# Sequence edits at the interface of a minibinder and a Caldivirga protein

The target was a Rossmann fold nucleotide-binding protein-like protein from Caldivirga, possibly a single domain of it.

Target sequence: MQVAIAAHSGEYRDEHVKAVKDVIDGLTQCKPTILLGGYWGLMRVVADEAISRGLRVVLILPIENENIEAPKDAVIVRTGMEFRERSVVLVRSSDSLIAIGGAVGTIMEALLAYAMGKPTIVLKGTGFPTDRLELAFPDYVDDRRTSRILYVTNPREAGKLACISSGIQVKEQG

Starting binder sequence: QPRREFYKALAYEFKDFLKNTNNPEGREILIEILEEFIEELEEEDDEDYKEFAKELREELRKYQ

All structures and reported effects on binding came from computation, and none from experiment.

## The two helices and their connecting loop

In trial 1, E13D+L30F was predicted to be unfavorable for binding. In the starting design, which served as the first working design, E13 on binder helix 1 grazed target A115, and L30 on helix 2 packed against target F137. The edits shortened an acidic side chain and replaced a leucine with a larger, rigid ring. The variant could not be placed reliably on the target, and the loss could not be assigned to either edit.

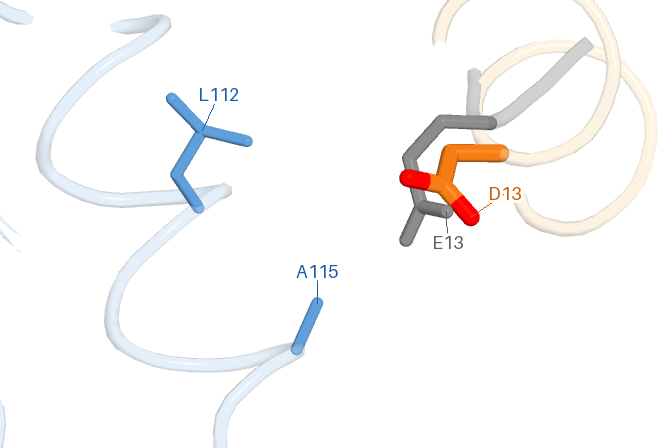
E13D near target L112 and A115, with the old side chain in gray, the new one in orange and target residues in blue. These views use one predicted model apiece and draw its polar contacts as dashes; only those that persist from model to model count as bonds in the text.

The T21Y variant of trial 2 was predicted to lose affinity. Binder T21, in the loop after helix 1, made only glancing contact with target F137 and V141. A stiff aromatic ring may have been hard to accommodate there, but the variant's binding geometry was too uncertain to confirm this. The threonine stayed.

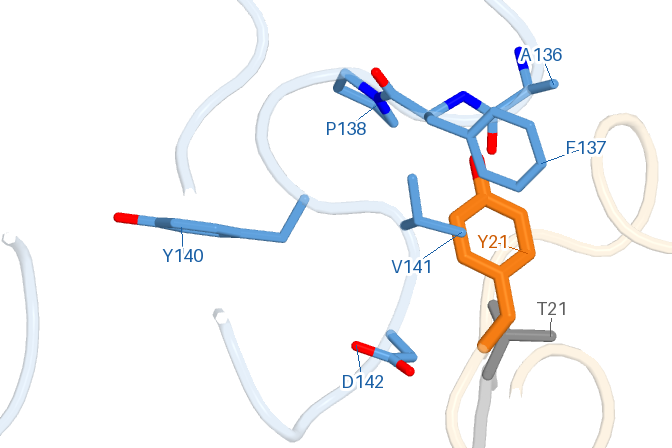
T21Y laid onto the earlier design's pose, beside target A136, F137, P138, Y140, V141 and D142.

Trial 3 introduced E25D; relative to the working design, predicted binding was about unchanged. Binder E25, on helix 2, rested on target A136, whose methyl side chain offers a carboxylate no charged partner. Aspartate preserved the charge on a shorter side chain. Its contacts remained unknown because the modelled complex was unreliable, and the edit was not adopted.

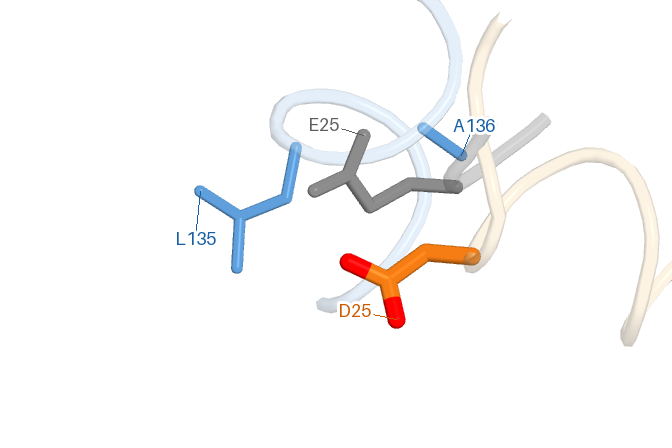
E25D beside target L135 and A136.

## Aromatic positions on helix 1

In trial 4, F6W+F14L had essentially no predicted effect. Binder F6 lay against target E85 and V88, and the larger tryptophan kept these contacts while also reaching target M81. Binder F14 packed against target M108 and L111, which the smaller leucine only brushed. A gain at one position may have offset a loss at the other, or both may have mattered little. Neither edit was retained.

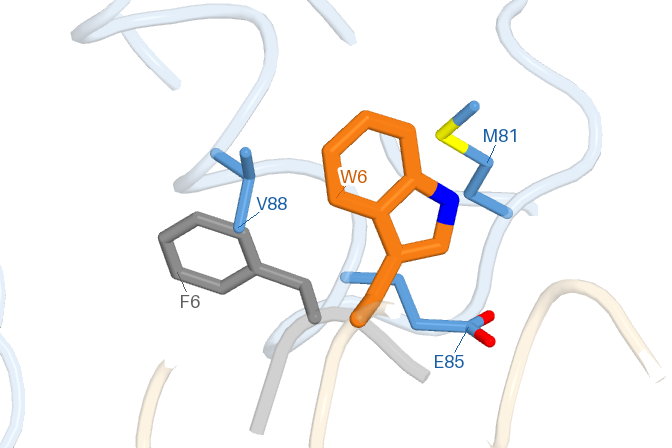
F6W with target M81, E85 and V88, the old binder laid onto the new pose.

The E13V+F14P+E25S variant of trial 5 was expected to bind less well than the working design. It altered the binder residues facing target A115, the M108 and L111 patch, and A136, respectively, and gave no dependable model of the complex. Proline lacks a backbone amide hydrogen, so at position 14 it could have disrupted helix 1 as well as removing the ring. That explanation was plausible but could not be separated from the effects of the other edits.

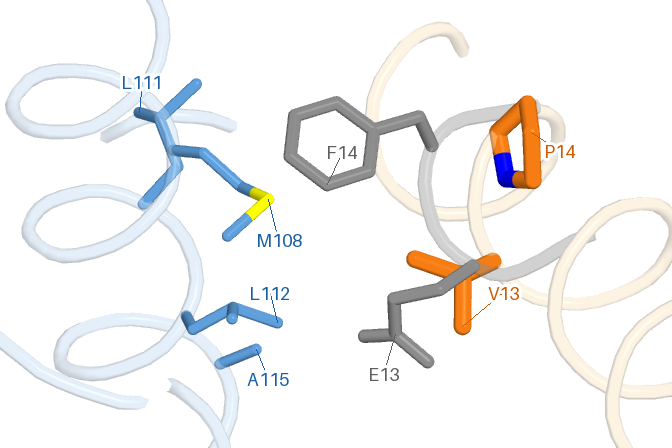
E13V and F14P laid onto the earlier design's pose, near target M108, L111, L112 and A115.

With F14W in trial 6, computed binding stayed at about the level of the working design. Tryptophan packed against target M108 and L111 just as phenylalanine had. This nonpolar patch apparently accepted a larger ring without rewarding it, and F14 remained.

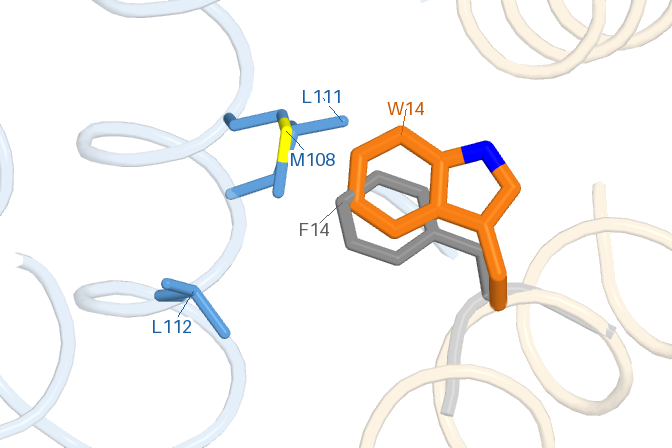
F14W with target M108, L111 and L112.

## Helix 2 opposite target A136 and F137

L30K, in trial 7, was unfavorable in the prediction. Binder L30 had supplied a nonpolar partner for the ring of target F137, and no trustworthy placement was found for the lysine variant. Bringing a charge into this contact was a likely cost. Since L30F had also been part of a variant with weaker predicted binding, leucine appeared well matched to the site, although only the lysine was tested alone.

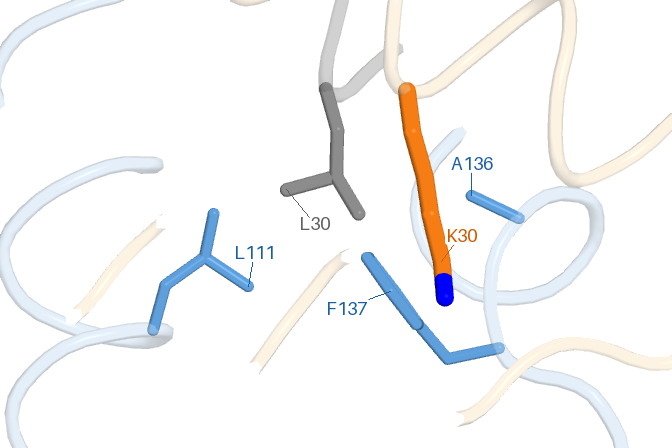
L30K near target L111, A136 and F137.

The E25V variant of trial 8 was predicted to gain affinity and became the working design. Valine packed against target A136, as glutamate had, so the difference probably lay in the character of the contact. A compact hydrocarbon side chain can cover an alanine without drawing a charge away from water. This reading agreed with trial 3, where keeping the charge as aspartate brought no benefit.

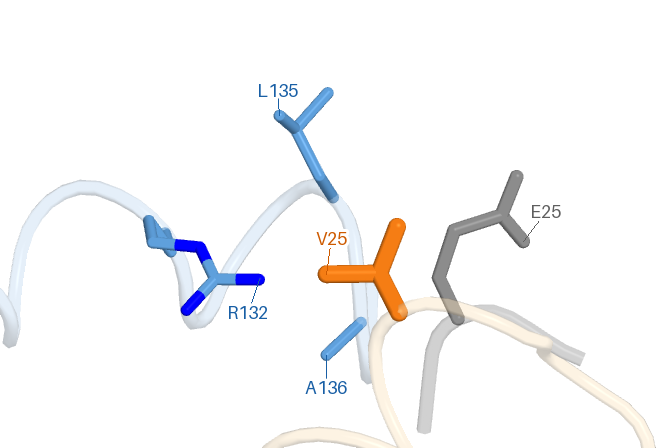
E25V with target R132, L135 and A136.

## Helix 1 and neighboring positions

Trial 9 combined E13L+F37I; predicted binding improved, and both edits were carried forward. In the working design, binder E13 packed against target A115 and formed a salt bridge with target R144. Leucine kept the A115 contact, for which its nonpolar side chain seemed better suited, while binder D16 took over the salt bridge despite also lying near the like charge of target D142.

On helix 2, binder F37 had packed against target R84 and M108, whereas isoleucine made no consistent contact with the target. Elsewhere, binder P2 gained contact with target E82, and binder F14 lost contact with target L112. Neither edit was isolated, so the gain belonged to the pair.

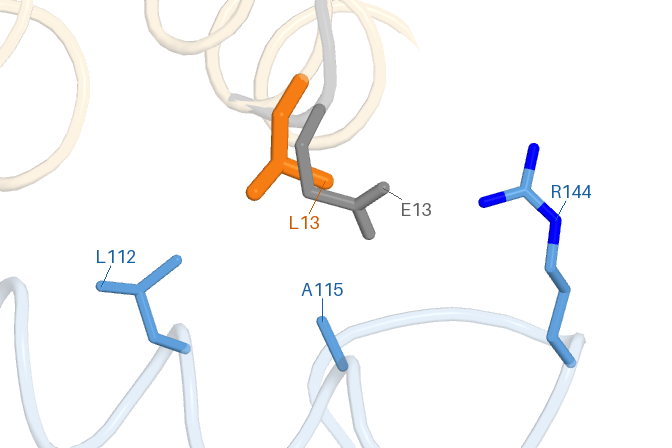
E13L with target L112, A115 and R144.

In trial 10, P2V+L10Q+F17K was predicted to be strongly unfavorable and was discarded. Binder P2, in the N-terminal loop, had packed against target I63 and E82. On helix 1, L10 had packed against target R84, and F17 against target Y114, V141 and D142. Making both helix positions polar probably removed important hydrophobic packing, but the variant's position on the target was unresolved and no single edit could be blamed.

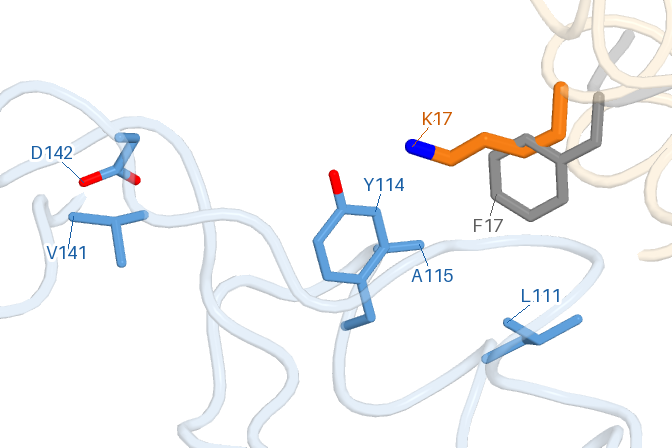
F17K near target L111, Y114, A115, V141 and D142.

The F17L+E28N variant of trial 11 was predicted to lose a great deal of affinity, and the working design stood. Leucine at binder position 17 still reached target V141 but no longer Y114 or D142. On helix 2, E28 had formed a salt bridge with target R132, whereas the neutral asparagine had no lasting target contact.

Smaller changes did not compensate: binder N20 packed against target D142, binder N23 formed a hydrogen bond to the backbone of target A136, and binder D16 was no longer close to D142. Both variants lacking F17 had now fared very poorly, suggesting that its broad ring mattered, although the lost salt bridge could also have contributed here.

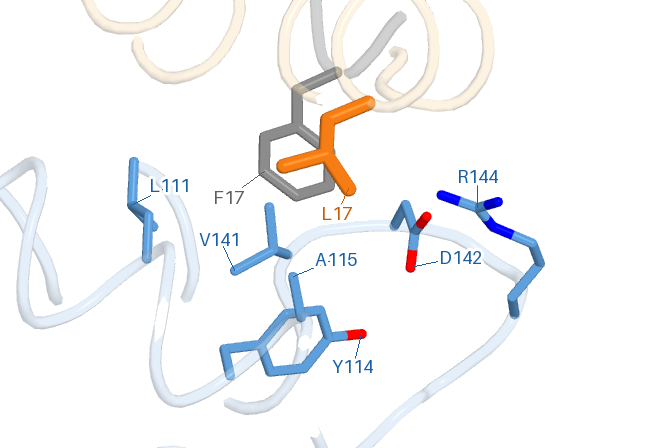
F17L with target L111, Y114, A115, V141, D142 and R144.

For L10I in trial 12, modelled binding was comparable to that of the working design. Isoleucine retained the leucine's packing against target R84 and added target V88, while binder Y7 lost its hydrogen bond and packing with target E82. Either aliphatic side chain seemed adequate at position 10, and L10 was kept.

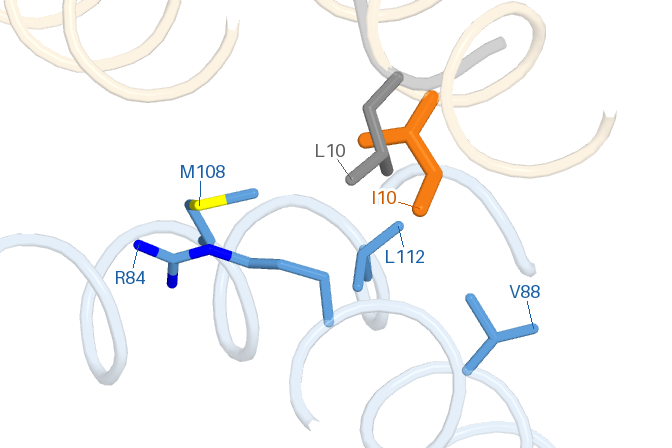
L10I with target R84, V88, M108 and L112.

T21R, in trial 13, was neutral in the prediction and was not adopted. Where the loop threonine had only skimmed target F137, arginine packed against it and formed hydrogen bonds to the backbone of target Y140 and V141. Meanwhile, binder P2 lost contact with target E82, and binder L10 with target R84, possibly canceling any benefit. Tolerance of this long, flexible side chain suggested that size alone had not explained the tyrosine result in trial 2.

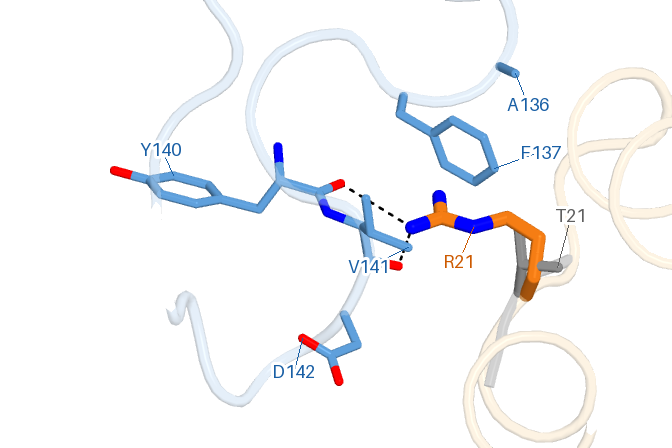
T21R with target A136, F137, Y140, V141 and D142.

## Helix 2 and the N-terminal region

The E36K variant of trial 14 was expected to bind more tightly and became the working design. At this helix 2 position, glutamate and lysine both packed against target V104, and the new contact appeared elsewhere, between binder R4 and target E82. Lysine's longer hydrocarbon stretch may have suited the valine, or the charge reversal may have helped a rather acidic binder approach the target. The contacts alone did not settle the cause.

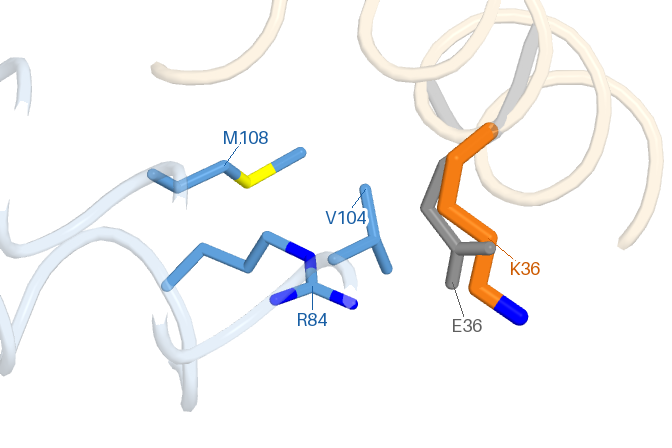
E36K with target R84, V104 and M108.

Trial 15 introduced F6I+Y7N+G26A; relative to the working design, computed binding improved, and all three edits were retained. Isoleucine at binder position 6 preserved the packing against target E85 and V88 and added R84. Binder Y7 had packed against target E82 and R84 and formed a hydrogen bond with E82, whereas asparagine made only marginal contact with them. On helix 2, alanine at position 26 packed against target A136 and F137, which glycine had scarcely reached.

Further packing appeared between binder L10 and target L112, binder K36 and target M108, and binder E40 and target R84. Smaller side chains on helix 1 may have let the binder settle closer, and alanine favors a helix more than glycine does, but the individual contributions were not resolved.

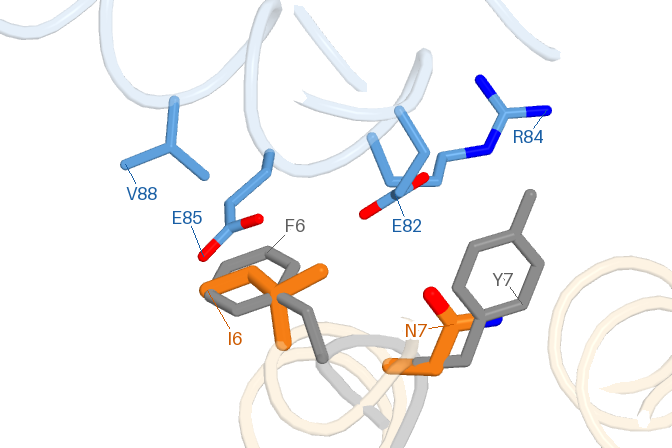
F6I and Y7N with target E82, R84, E85 and V88.

In trial 16, R4I was predicted to be unfavorable and was not kept. Binder R4, in the N-terminal loop, packed against target E82 and formed a salt bridge with it, while isoleucine made no persistent target contact. The neighboring binder R3 took over both interactions and binder L10 reached target V88, but binder I6 lost its packing against target R84 and V88. Ion pairing from position 4 may therefore have helped keep helix 1 seated in a way that R3 could not reproduce.

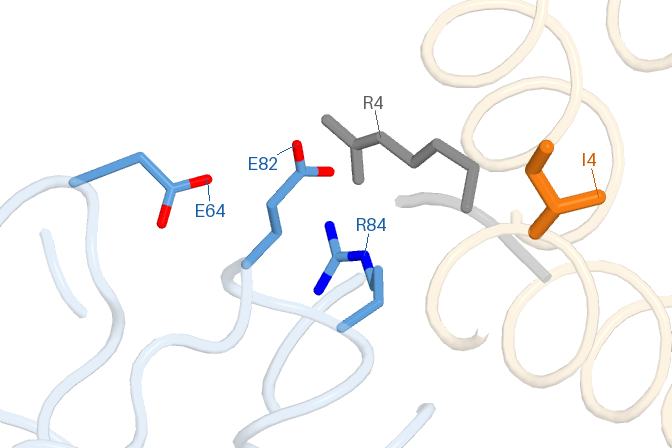
R4I near target E64, E82 and R84.

The R3E+Y12R+N22S variant of trial 17 was predicted to lose affinity and was set aside. Binder R3 had lightly touched target E82, and the glutamate lay against target M81 instead. Position 12 on helix 1 and position 22 in the loop had no regular target contact before or after editing.

Binder N7 gained packing and a hydrogen bond with target E85, and binder L10 reached target V88, but binder I6 lost target R84 and binder K36 lost target M108. Placing an acid near target E82 was a possible cause of the decline, although indirect effects of the other edits could not be excluded.

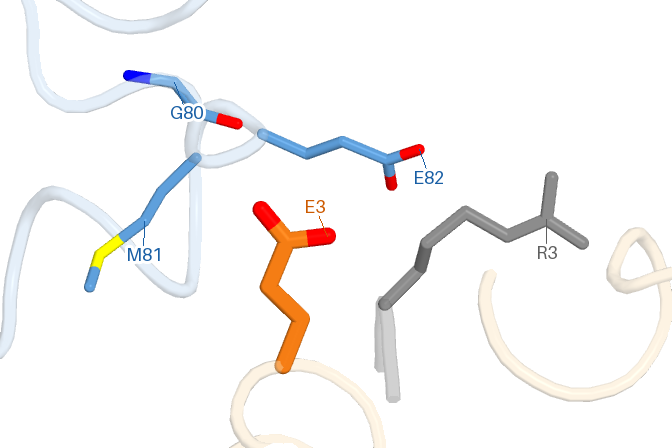
R3E with target G80, M81 and E82, the old binder laid onto the new pose.

## The resulting interface and the target's preferences

The best design overall was that of trial 15, carrying F6I+Y7N+E13L+E25V+G26A+E36K+F37I. Its predicted binding was far better than that of the starting design, and its interface was modelled with confidence.

Final binder sequence: QPRREINKALAYLFKDFLKNTNNPVAREILIEILEKIIEELEEEDDEDYKEFAKELREELRKYQ

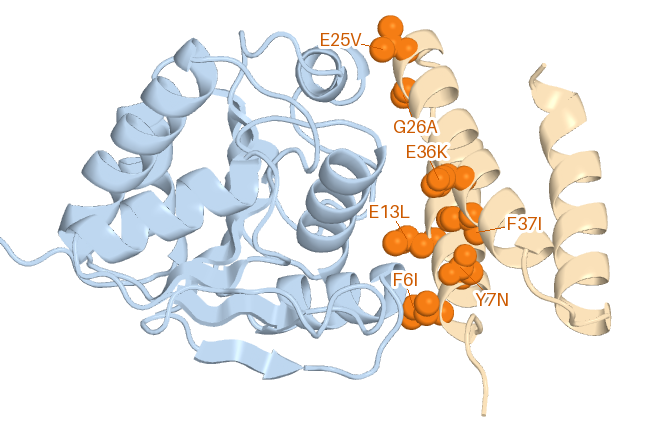
The whole final complex, with the target in pale blue, the binder in pale orange and side chains that differ from the start as orange spheres.

The predictions favored a largely nonpolar binding face. On binder helix 1, this meant aliphatic residues at 6 and 10 near target R84, leucine at 13 against target A115, and aromatic rings at 14 against target M108 and L111 and at 17 against target Y114 and V141. On helix 2, it meant small nonpolar residues at 25 and 26 over target A136, leucine at 30 against target F137, and lysine at 36 across target V104 and M108. Binder I29 and I33, never edited, packed against target R132 and M108, respectively.

Complementary charges accompanied this face, with binder R4 pairing with target E82, and binder D16, E28 and E40 with target R144, R132 and R84, respectively. The predictions argued against lysine at 30, tyrosine at 21 and replacing R4 with isoleucine. Less certainly, because these edits came in combinations, they disfavored losing the ring at 17 or the acid at 28, and placing an acid at 3, glutamine at 10, proline at 14 or phenylalanine at 30.